# Designing a minibinder for an Actinoplanes EcsC family protein

Target sequence: MLRLAPRAGAAQRFESLAEELLAEPSRTPEILALAAVRVFGPRAKDWADRTRSVYPSATREAVARLAVQRFTRAAGLRGAVGALAGPYSPVALGAGILVTHAEMVLHLAAAFEVDPEDPRRAEDLLRLASPGQGAIVAWLVLKAADRALPGVSLISTMLGARSATETLAVRATRLYREKRPKITG

Starting binder: QDDDEDDDEIEDELESAEFELLVRKALLKELKKEEDDDDDDEEVEEEIEKMEKSLKKLKDFIKEIKKELQ

Modelled complex:
């Protein structure tokens, strides 16, 4: 667990994370994964609780499908917003996709009733973040698209982000299907 | 009444943007390591410049969100 003061504001908390990342660069993936759990875990829990309240007959798989649909769309839209946030940068797009992926994974944990606020979810994020799933994959896809069809990168970016998100969703769903608490009713 | 719920959504947006800023900083650092390993890769140098500009834009966006919380 990262050492953050519980009452610190968001800006002070992220300043501490930035300093820790500079101090121990080899621990960057672990630090970011723990931070993702702290940021997105409570949201995922609240979302899953509300979703089950609205749809009390929904299976864990149905709730998970709602999360996948939401974040697959968000990842596609991220490509467009990334271009609007400044000069086009494939790696900046990759950053946004990684954030979306972390949030989706925690929502999938919540959908399968695996505690999304548990710091052990950071290990799940790291396990699911293979070399083929991160910013490197996003960069390679965009470089390939720019070389083959210059000027069509927005559509390729949106399709690539959706595909990567769907692939991760399959892997995360498989993981949490195995981890889910038994249903005795 | 609804003001508290609007502030919660704005704080969530701020939190997400601040986290993404950390991720962009980490990826920029990885790009700079790649540049040190491959001195003549113009594509890596160009991407570093784009990332630095994108960081400035995200920092400006965060400033706008913080104004709404005040």
């Amino acid at each position: 667990m990262l050492r953050l003061a519980p009452r610190a504001g968001a800006a002070q908390r992220f300043e501490s994370l930035a300093e820790e990342l500079l101090a121990e660069p080899s621990r960057t993936p672990e630090i970011l994964a723990l931070a993702a759990v702290r940021v997105f875990g409570p949201r995922a829990k609240d979302w899953a609780d509300r979703t089950r309240s609205v749809y009390p007959s929904a299976t864990r798989e149905a709730v998970a499908r709602l999360a996948v649909q939401r974040f697959t769309r968000a990842a596609g839209l991220r490509g467009a917003v990334g271009a609007l946030a400044g000069p086009y940068s494939p790696v900046a797009l990759g950053a946004g996709i990684l954030v979306t992926h972390a949030e989706m994974v925690l929502h999938l944990a919540a959908a399968f009733e695996v505690d999304p606020e548990d710091p052990r979810r950071a290990e799940d994020l790291l396990r699911l973040a293979s070399p083929g799933q991160g910013a490197i994959v996003a960069w390679l896809v965009l470089k390939a698209a720019d070389r083959a069809l210059p000027g069509v990168s927005l559509i390729s970016t949106m399709l690539g982000a959706r595909s990567a998100t769907e692939t991760l969703a399959v892997r995360a769903t498989r993981l949490y299907r195995e981890k889910r608490p038994k249903i005795t009713g | 009444q609804d003001d508290d719920e609007d502030d919660d959504e704005i704080e969530d947006e701020l939190e997400s943007a601040e986290f993404e800023l950390l991720v962009r900083k980490a990826l920029l650092k990885e790009l700079k390591k790649e540049e040190d390993d491959d001195d003549d890769d113009e594509e890596v140098e160009e991407e570093i410049e784009k990332m630095e500009k994108s960081l400035k834009k995200l920092k400006d966006f965060i400033k706008e969100i913080k104004k709404e919380l005040q």

Every structure and binding outcome here comes from prediction, not measurement.

## Step 1

The binder takes Asp12→Glu, Glu15→Gln and Phe19→Leu in helix 1, and Glu47→Ala in helix 2. The predicted binding outcome, compared with the starting design, is a large loss, so the start remains the incumbent.

Originally, Asp12 and Glu15 form salt bridges with target Arg43, Phe19 fills a hydrophobic patch around target Phe40, and Glu47 hydrogen-bonds to target Ser89 and the Val91 backbone. The variant cannot be placed reliably on the target, so its contacts cannot show which replacement does the harm.

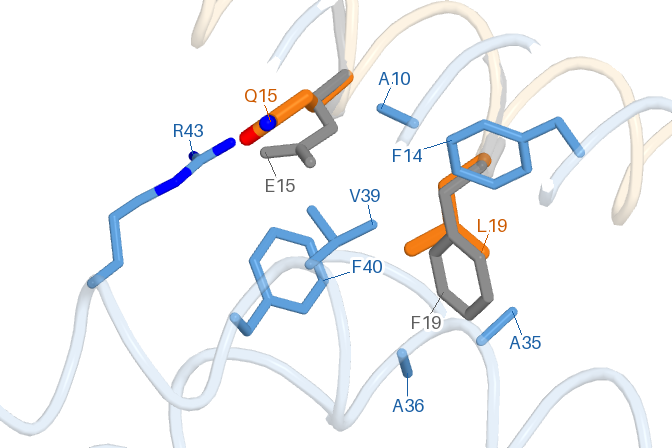
Phe19→Leu and Glu15→Gln near target Phe14, Phe40 and Arg43, with old side chains gray, new ones orange and target residues blue. In every panel, a dashed line is a polar contact in that particular model; the text follows the consensus of the predictions, so the two can differ.

## Step 2

The replacements are Leu21→Tyr, Lys25→Met and Lys29→Arg in helix 1, and Met51→Leu in helix 2. In the prediction, this mutant looks like an improvement, and it becomes the incumbent.

Tyr21 rests against target Phe14, where leucine had no lasting partner, and Met25 grazes target Leu22. Lys29 only brushed the target, whereas Arg29 lies against target Pro25 and hydrogen-bonds to the target's Thr28 and Leu21 backbone. Leu51 keeps methionine's packing with target Val91 and Ala92. The aromatic contact and arginine's extra hydrogen-bond donors plausibly help, though neither is tested alone.

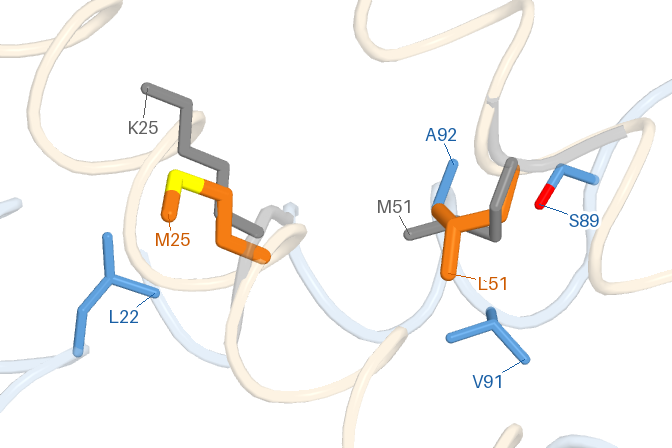
Met51→Leu and Lys25→Met with target Leu22, Val91 and Ala92.

## Step 3

This step combines Asp12→Glu and Ala26→Gly in helix 1 with Glu47→Gln and Lys66→Arg in helix 2. As far as predicted binding goes, the set is detrimental and is dropped.

Glu12 still touches target Arg43 but lacks the salt bridge. Gln47 loses the hydrogen bonds to target Ser89 and the Val91 backbone, suggesting that this site prefers a charged acceptor to a neutral amide. Gly26 stays peripheral, and Arg66 meets target Ala11 as lysine did.

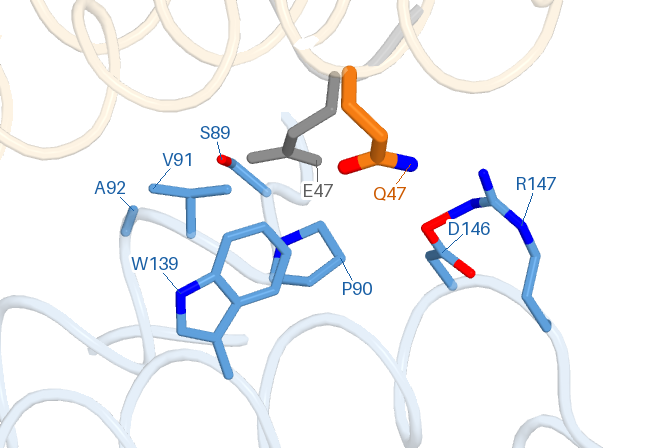
Glu47→Gln with target Ser89, Pro90, Val91 and Asp146.

## Step 4

Helix 1 receives Ser16→Asp, Phe19→Ile, Arg24→Ile and Leu27→Ala. Against the incumbent, the computed outcome is a loss, and none is kept.

Asp16 gains a salt bridge to target Arg43 but sits near the like charge of target Glu103. Ile19 retains target Phe40 and Val99 and adds Val39, while losing Leu32, Ala35 and Ala36. Ala27 gives up leucine's packing around target Val91 and Ala95. The reduced hydrophobic cover may outweigh any benefit from Ile24, which removes a positive charge beside target Arg78.

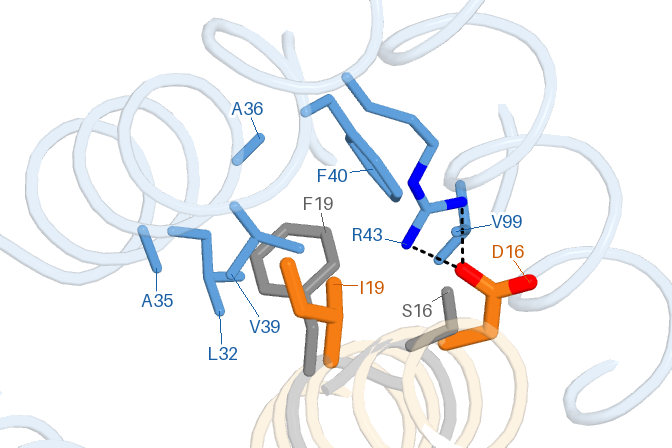
Phe19→Ile and Ser16→Asp with target Ala35, Phe40, Arg43 and Val99.

## Step 5

Glu11→Asp, Ser16→Gly and Leu22→Ala all fall in helix 1. The modelled mutant looks like a setback, so the incumbent stays.

Binder Leu22 nestles among target Phe14, Leu17, Ala18 and Leu21, of which alanine reaches only Leu17. Gly16 loses the hydrogen bond to target Arg43 and may also loosen the helix. Either change could explain the result, while position 11 has no stable contact in either form.

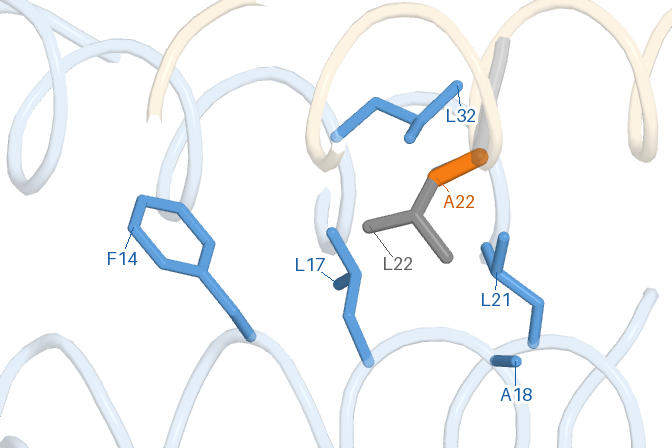
Leu22→Ala with target Phe14, Leu17, Ala18 and Leu21.

## Step 6

Ser16→Thr, Phe19→Ala and Glu34→Gln in helix 1 accompany Glu47→Gln in helix 2. For binding the target, the combination is predicted to be detrimental and is discarded.

Thr16 preserves the hydrogen bond to target Arg43, and position 34 loses only a faint contact. Ala19 keeps just Phe40 from the target's hydrophobic patch, Gln47 again lacks glutamate's hydrogen bonds, and the binder shifts. Weakened anchoring on both helices is a likely cause.

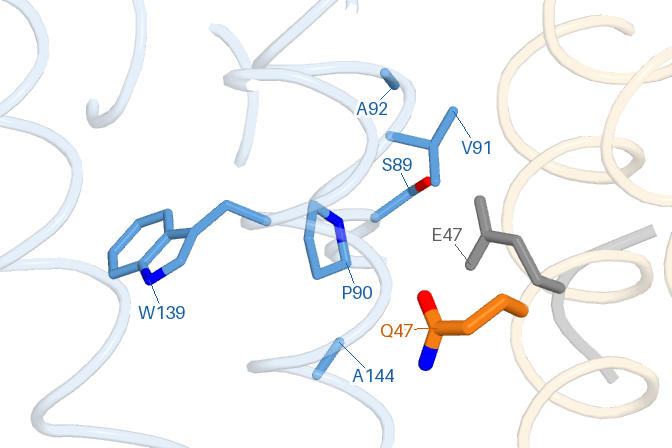
Glu47→Gln with target Ser89, Pro90, Val91 and Trp139.

## Step 7

The replacements are Glu20→Asp in helix 1 and Glu43→Ala, Glu47→Pro and Lys66→Ala in helix 2. The expected outcome is a large loss of binding relative to the incumbent, which stands.

The shorter Asp20 loses the salt bridge to target Arg78, and Ala43 loses the one to target Arg147. Pro47 and Ala66 both disengage, and the binder changes position. Proline cannot reproduce glutamate's hydrogen bonds and may also distort helix 2.

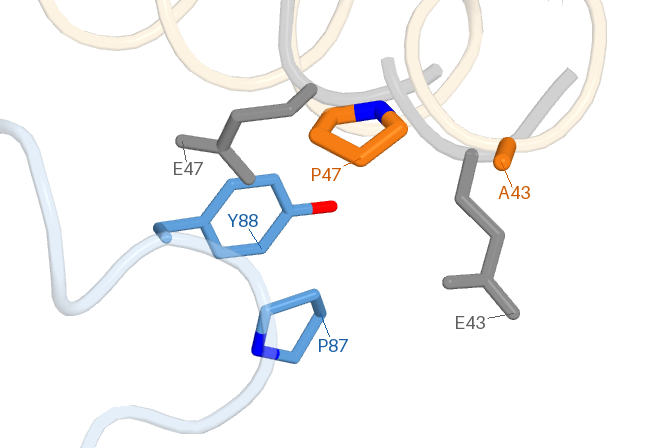
Glu47→Pro and Glu43→Ala with target Pro87 and Tyr88, the old binder overlaid on the new pose.

## Step 8

The binder takes Ser16→Thr and Phe19→Leu in helix 1, and Lys50→Arg in helix 2. This mutant looks like an advance in predicted binding, and all three replacements enter the incumbent.

Thr16 holds serine's hydrogen bond to target Arg43. Leu19 lets go of target Leu32 but still covers Ala35, Ala36, Phe40 and Val99, so the patch appears not to need an aromatic ring. Arg50 keeps lysine's contact with target Ser89 and adds a hydrogen bond to the backbone of target Tyr88. That extra hold on a loop could explain the gain, but it is not isolated.

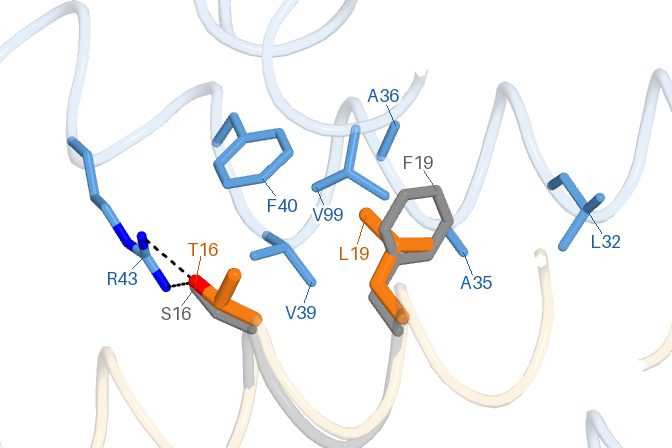
Phe19→Leu and Ser16→Thr with target Ala35, Ala36, Phe40 and Arg43.

## Step 9

Helix 1 receives Ala17→Ser, Glu18→Gln and Val23→Phe. As far as modelled binding goes, the set is neutral and is not adopted.

Position 17 stays off the target, and Gln18 lies against target Phe14 as glutamate did. Phe23 keeps target Leu32 and trades Ala95 for Leu98 and Val99, while binder Leu19 and Glu20 lose touch with that valine. The larger ring seems merely to redistribute packing.

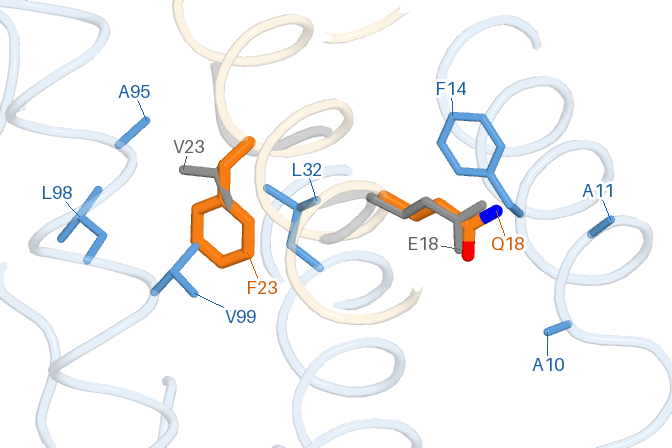
Val23→Phe and Glu18→Gln with target Phe14, Leu32, Leu98 and Val99.

## Step 10

Asp12→Glu and Ala17→Ser in helix 1 come with Glu46→Ala and Lys57→Ala in helix 2. The predicted outcome is a wash, leaving the incumbent in place.

Positions 17, 46 and 57 make no lasting target contact before or after. Glu12 loses the salt bridge to target Arg43 but retains the packing and backbone hydrogen bond, suggesting that this bridge is dispensable here.

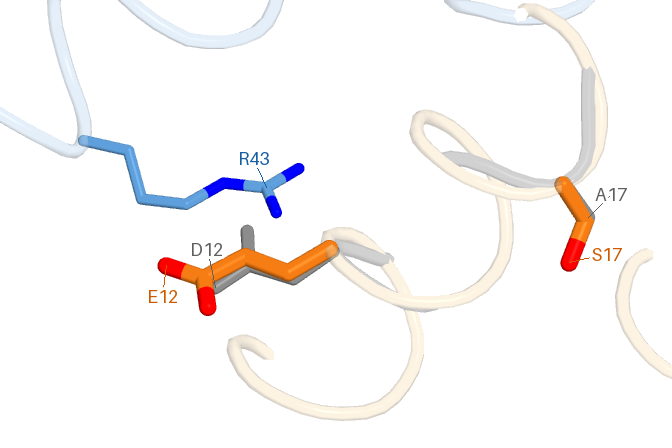
Asp12→Glu and Ala17→Ser with target Arg43.

## Step 11

This step tries Glu30→Met and Glu34→Asp in helix 1, with Phe61→Gly in helix 2. The mutant looks about level in computed binding, and the incumbent is retained.

None of these positions engages the target steadily in either design, which probably explains why even large chemical changes matter little.

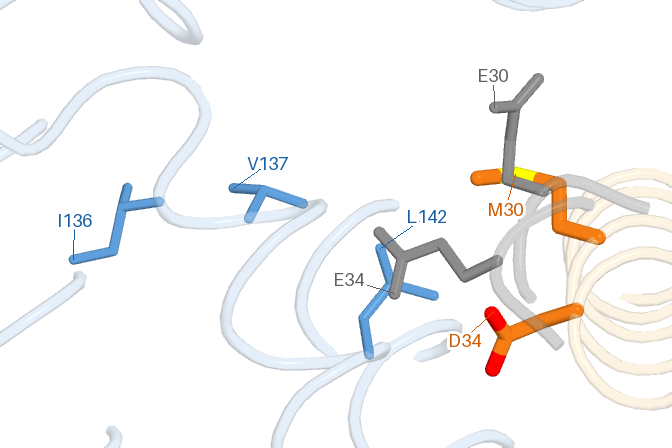
Glu30→Met and Glu34→Asp with target Ile136, Val137 and Leu142.

## Step 12

Helix 2 receives Glu46→Ala, Arg50→Asp, Leu51→Phe and Lys66→Ile. For predicted binding, these replacements are strongly detrimental, and none carries forward.

Asp50 loses arginine's hold on target Tyr88 and Ser89, and Phe51 leaves target Val91 and Ala92. The binder moves, and its unchanged Glu47 loses the hydrogen bond to the target's Val91 backbone. Ile66 settles against target Ala11, while position 46 remains free. A short acid at 50 and a bulky ring at 51 may together unseat this helix.

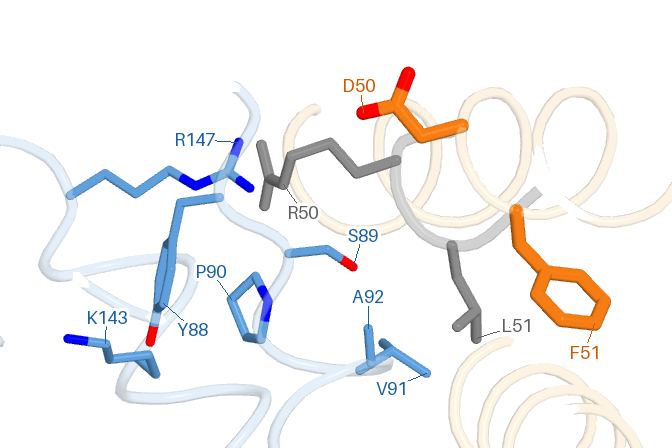
Arg50→Asp and Leu51→Phe with target Tyr88, Ser89, Val91 and Ala92.

## Step 13

The replacements are Asp12→Ile, Glu18→Leu and Arg29→Asn, all in helix 1. With the incumbent as reference, the modelled outcome is a loss, and the set is dropped.

Ile12 keeps only packing with target Arg43, without aspartate's polar bonds. Leu18 still meets target Phe14, although binder Tyr21 no longer does. Asn29, probably too short, loses arginine's contacts with target Leu21, Pro25 and Thr28. The missing polar bonds at either site could be responsible.

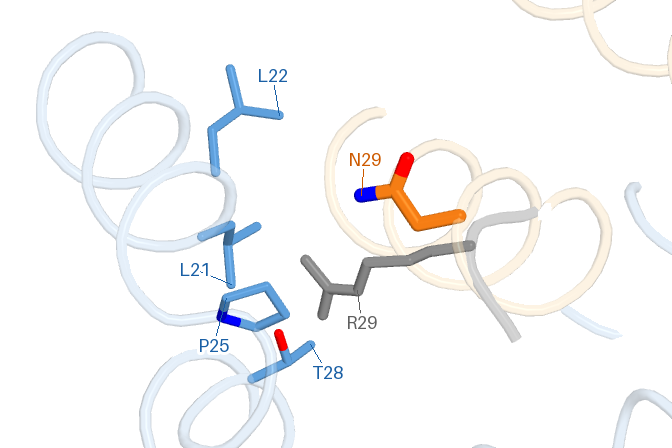
Arg29→Asn with target Leu21, Pro25 and Thr28.

## Step 14

Glu18→Arg and Leu31→Met in helix 1 join Glu47→Thr in helix 2. In the prediction, this mutant looks like a long step backward, so the incumbent stays.

Arg18 keeps target Phe14 and adds Ala11, while Met31 skims target Val91 as leucine did. Thr47 forfeits the hydrogen bonds and close packing along target Ser89, Pro90 and Val91. Threonine's shorter reach and lack of charge offer the likeliest explanation.

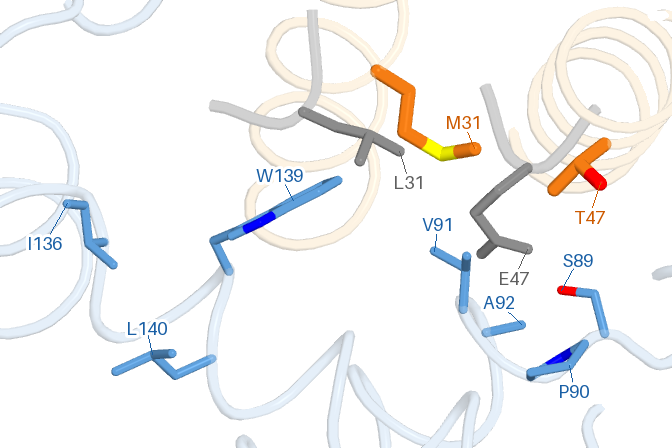
Glu47→Thr and Leu31→Met with target Ser89, Pro90 and Val91.

## Step 15

Helix 1 takes Asp12→His, Leu19→Val, Leu31→Phe and Glu34→Pro. As far as expected binding goes, the combination is detrimental and is discarded.

His12 lacks the salt bridge to target Arg43. Val19, like isoleucine earlier, picks up target Val39 but loses Ala35 and Ala36. Phe31 gains packing with target Val91 and Val141, and the binder shifts. A poorer fit for β-branched residues at 19 may contribute, as may helix strain from Pro34, which stays off the target.

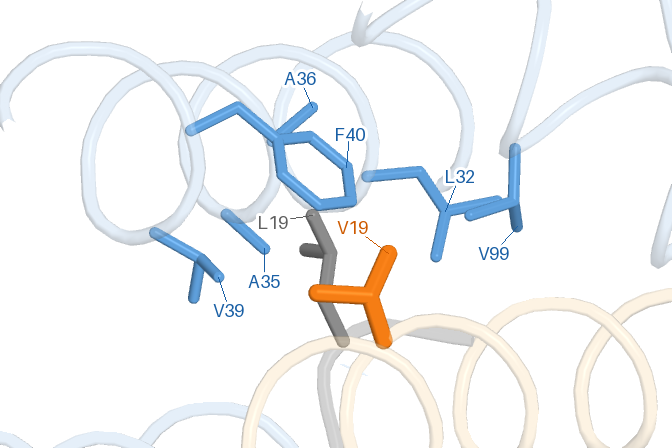
Leu19→Val with target Ala35, Ala36, Val39 and Phe40.

## Step 16

This step combines Leu19→Arg and Glu20→Tyr in helix 1 with Glu46→Leu in helix 2. The computed binding outcome is a large loss against the incumbent, which is kept.

No dependable pose emerges, so the new contacts are unknown. Judging from the old ones, Arg19 would put a charge into the target's hydrophobic patch, and Tyr20 would remove the salt bridge to target Arg78. Glu46 had no steady partner to lose.

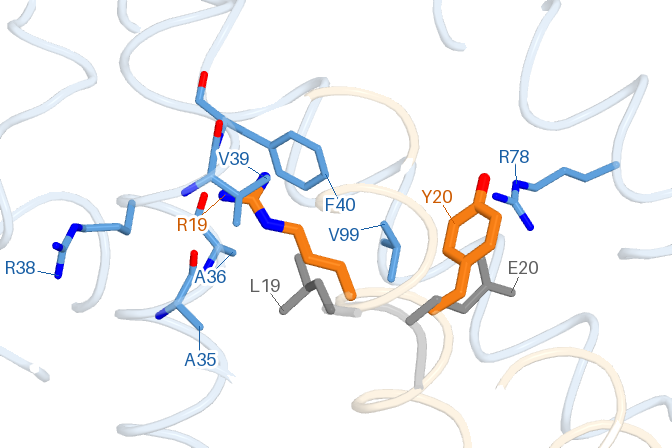
Glu20→Tyr and Leu19→Arg overlaid on the earlier design's pose, with target Phe40, Arg78 and Val99.

## Step 17

The binder receives Glu15→Trp, Arg24→Leu and Arg29→Tyr in helix 1, and Leu51→Tyr in helix 2. The mutant looks far weaker in predicted binding and is not adopted.

In the incumbent, Glu15 pairs with target Arg43, Arg29 hydrogen-bonds to target Leu21 and Thr28, and Arg24 and Leu51 both touch target Ala92. Large aromatics could disrupt these contacts, but the variant's placement is too uncertain to tell.

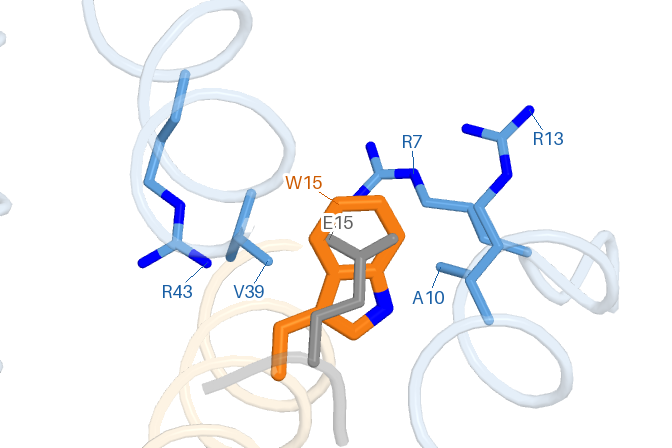
Glu15→Trp with target Arg13, Val39 and Arg43.

## The final design and what the target favors

The best design overall comes from step 8. It carries Leu21→Tyr, Lys25→Met, Lys29→Arg and Met51→Leu from step 2, plus Ser16→Thr, Phe19→Leu and Lys50→Arg. It is predicted to bind better than the start, with a confidently modelled interface.

Final binder: QDDDEDDDEIEDELETAELEYLVRMALLRELKKEEDDDDDDEEVEEEIERLEKSLKKLKDFIKEIKKELQ

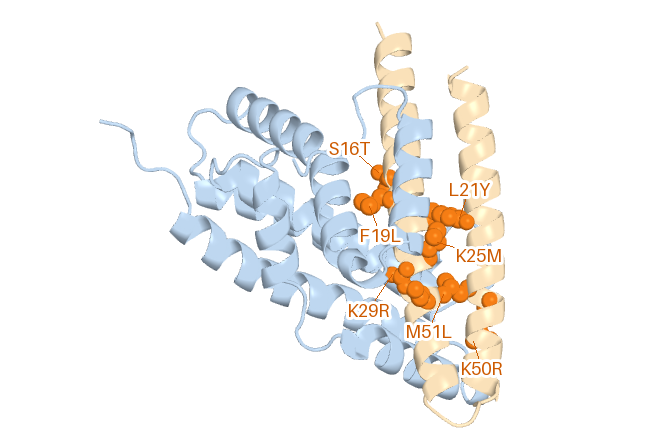
The final complex, with the target pale blue, the binder pale orange and side chains that differ from the start as orange spheres.

Because replacements always come in groups, the preferences at individual positions are inferences. On binder helix 1, the predictions favor a hydrophobic face: leucine or phenylalanine at 19 for target Ala35, Ala36, Phe40 and Val99, Tyr21 and Leu22 around target Phe14, and nonpolar residues at 23 and 27. Polar contacts border this face. Glu15 and a hydroxyl at 16 engage target Arg43, as does aspartate or glutamate at 12. Glu20 pairs with target Arg78, and Arg29 reaches the target's Thr28 and Leu21 backbone.

On helix 2, the predictions favor Glu47, Arg50 and Leu51 against the target stretch from Tyr88 to Ala92. Every variant that replaces Glu47 fares worse, even with glutamine.

The predictions disfavor sets that put small, β-branched or charged residues at 19, trim binder Leu22 or Leu27 to alanine, place aromatics at 51, or remove the polar contacts at 15, 20, 29 or 50. Changes away from the interface, at 17, 30, 46, 57 and 61, appear tolerated but bring no predicted gain.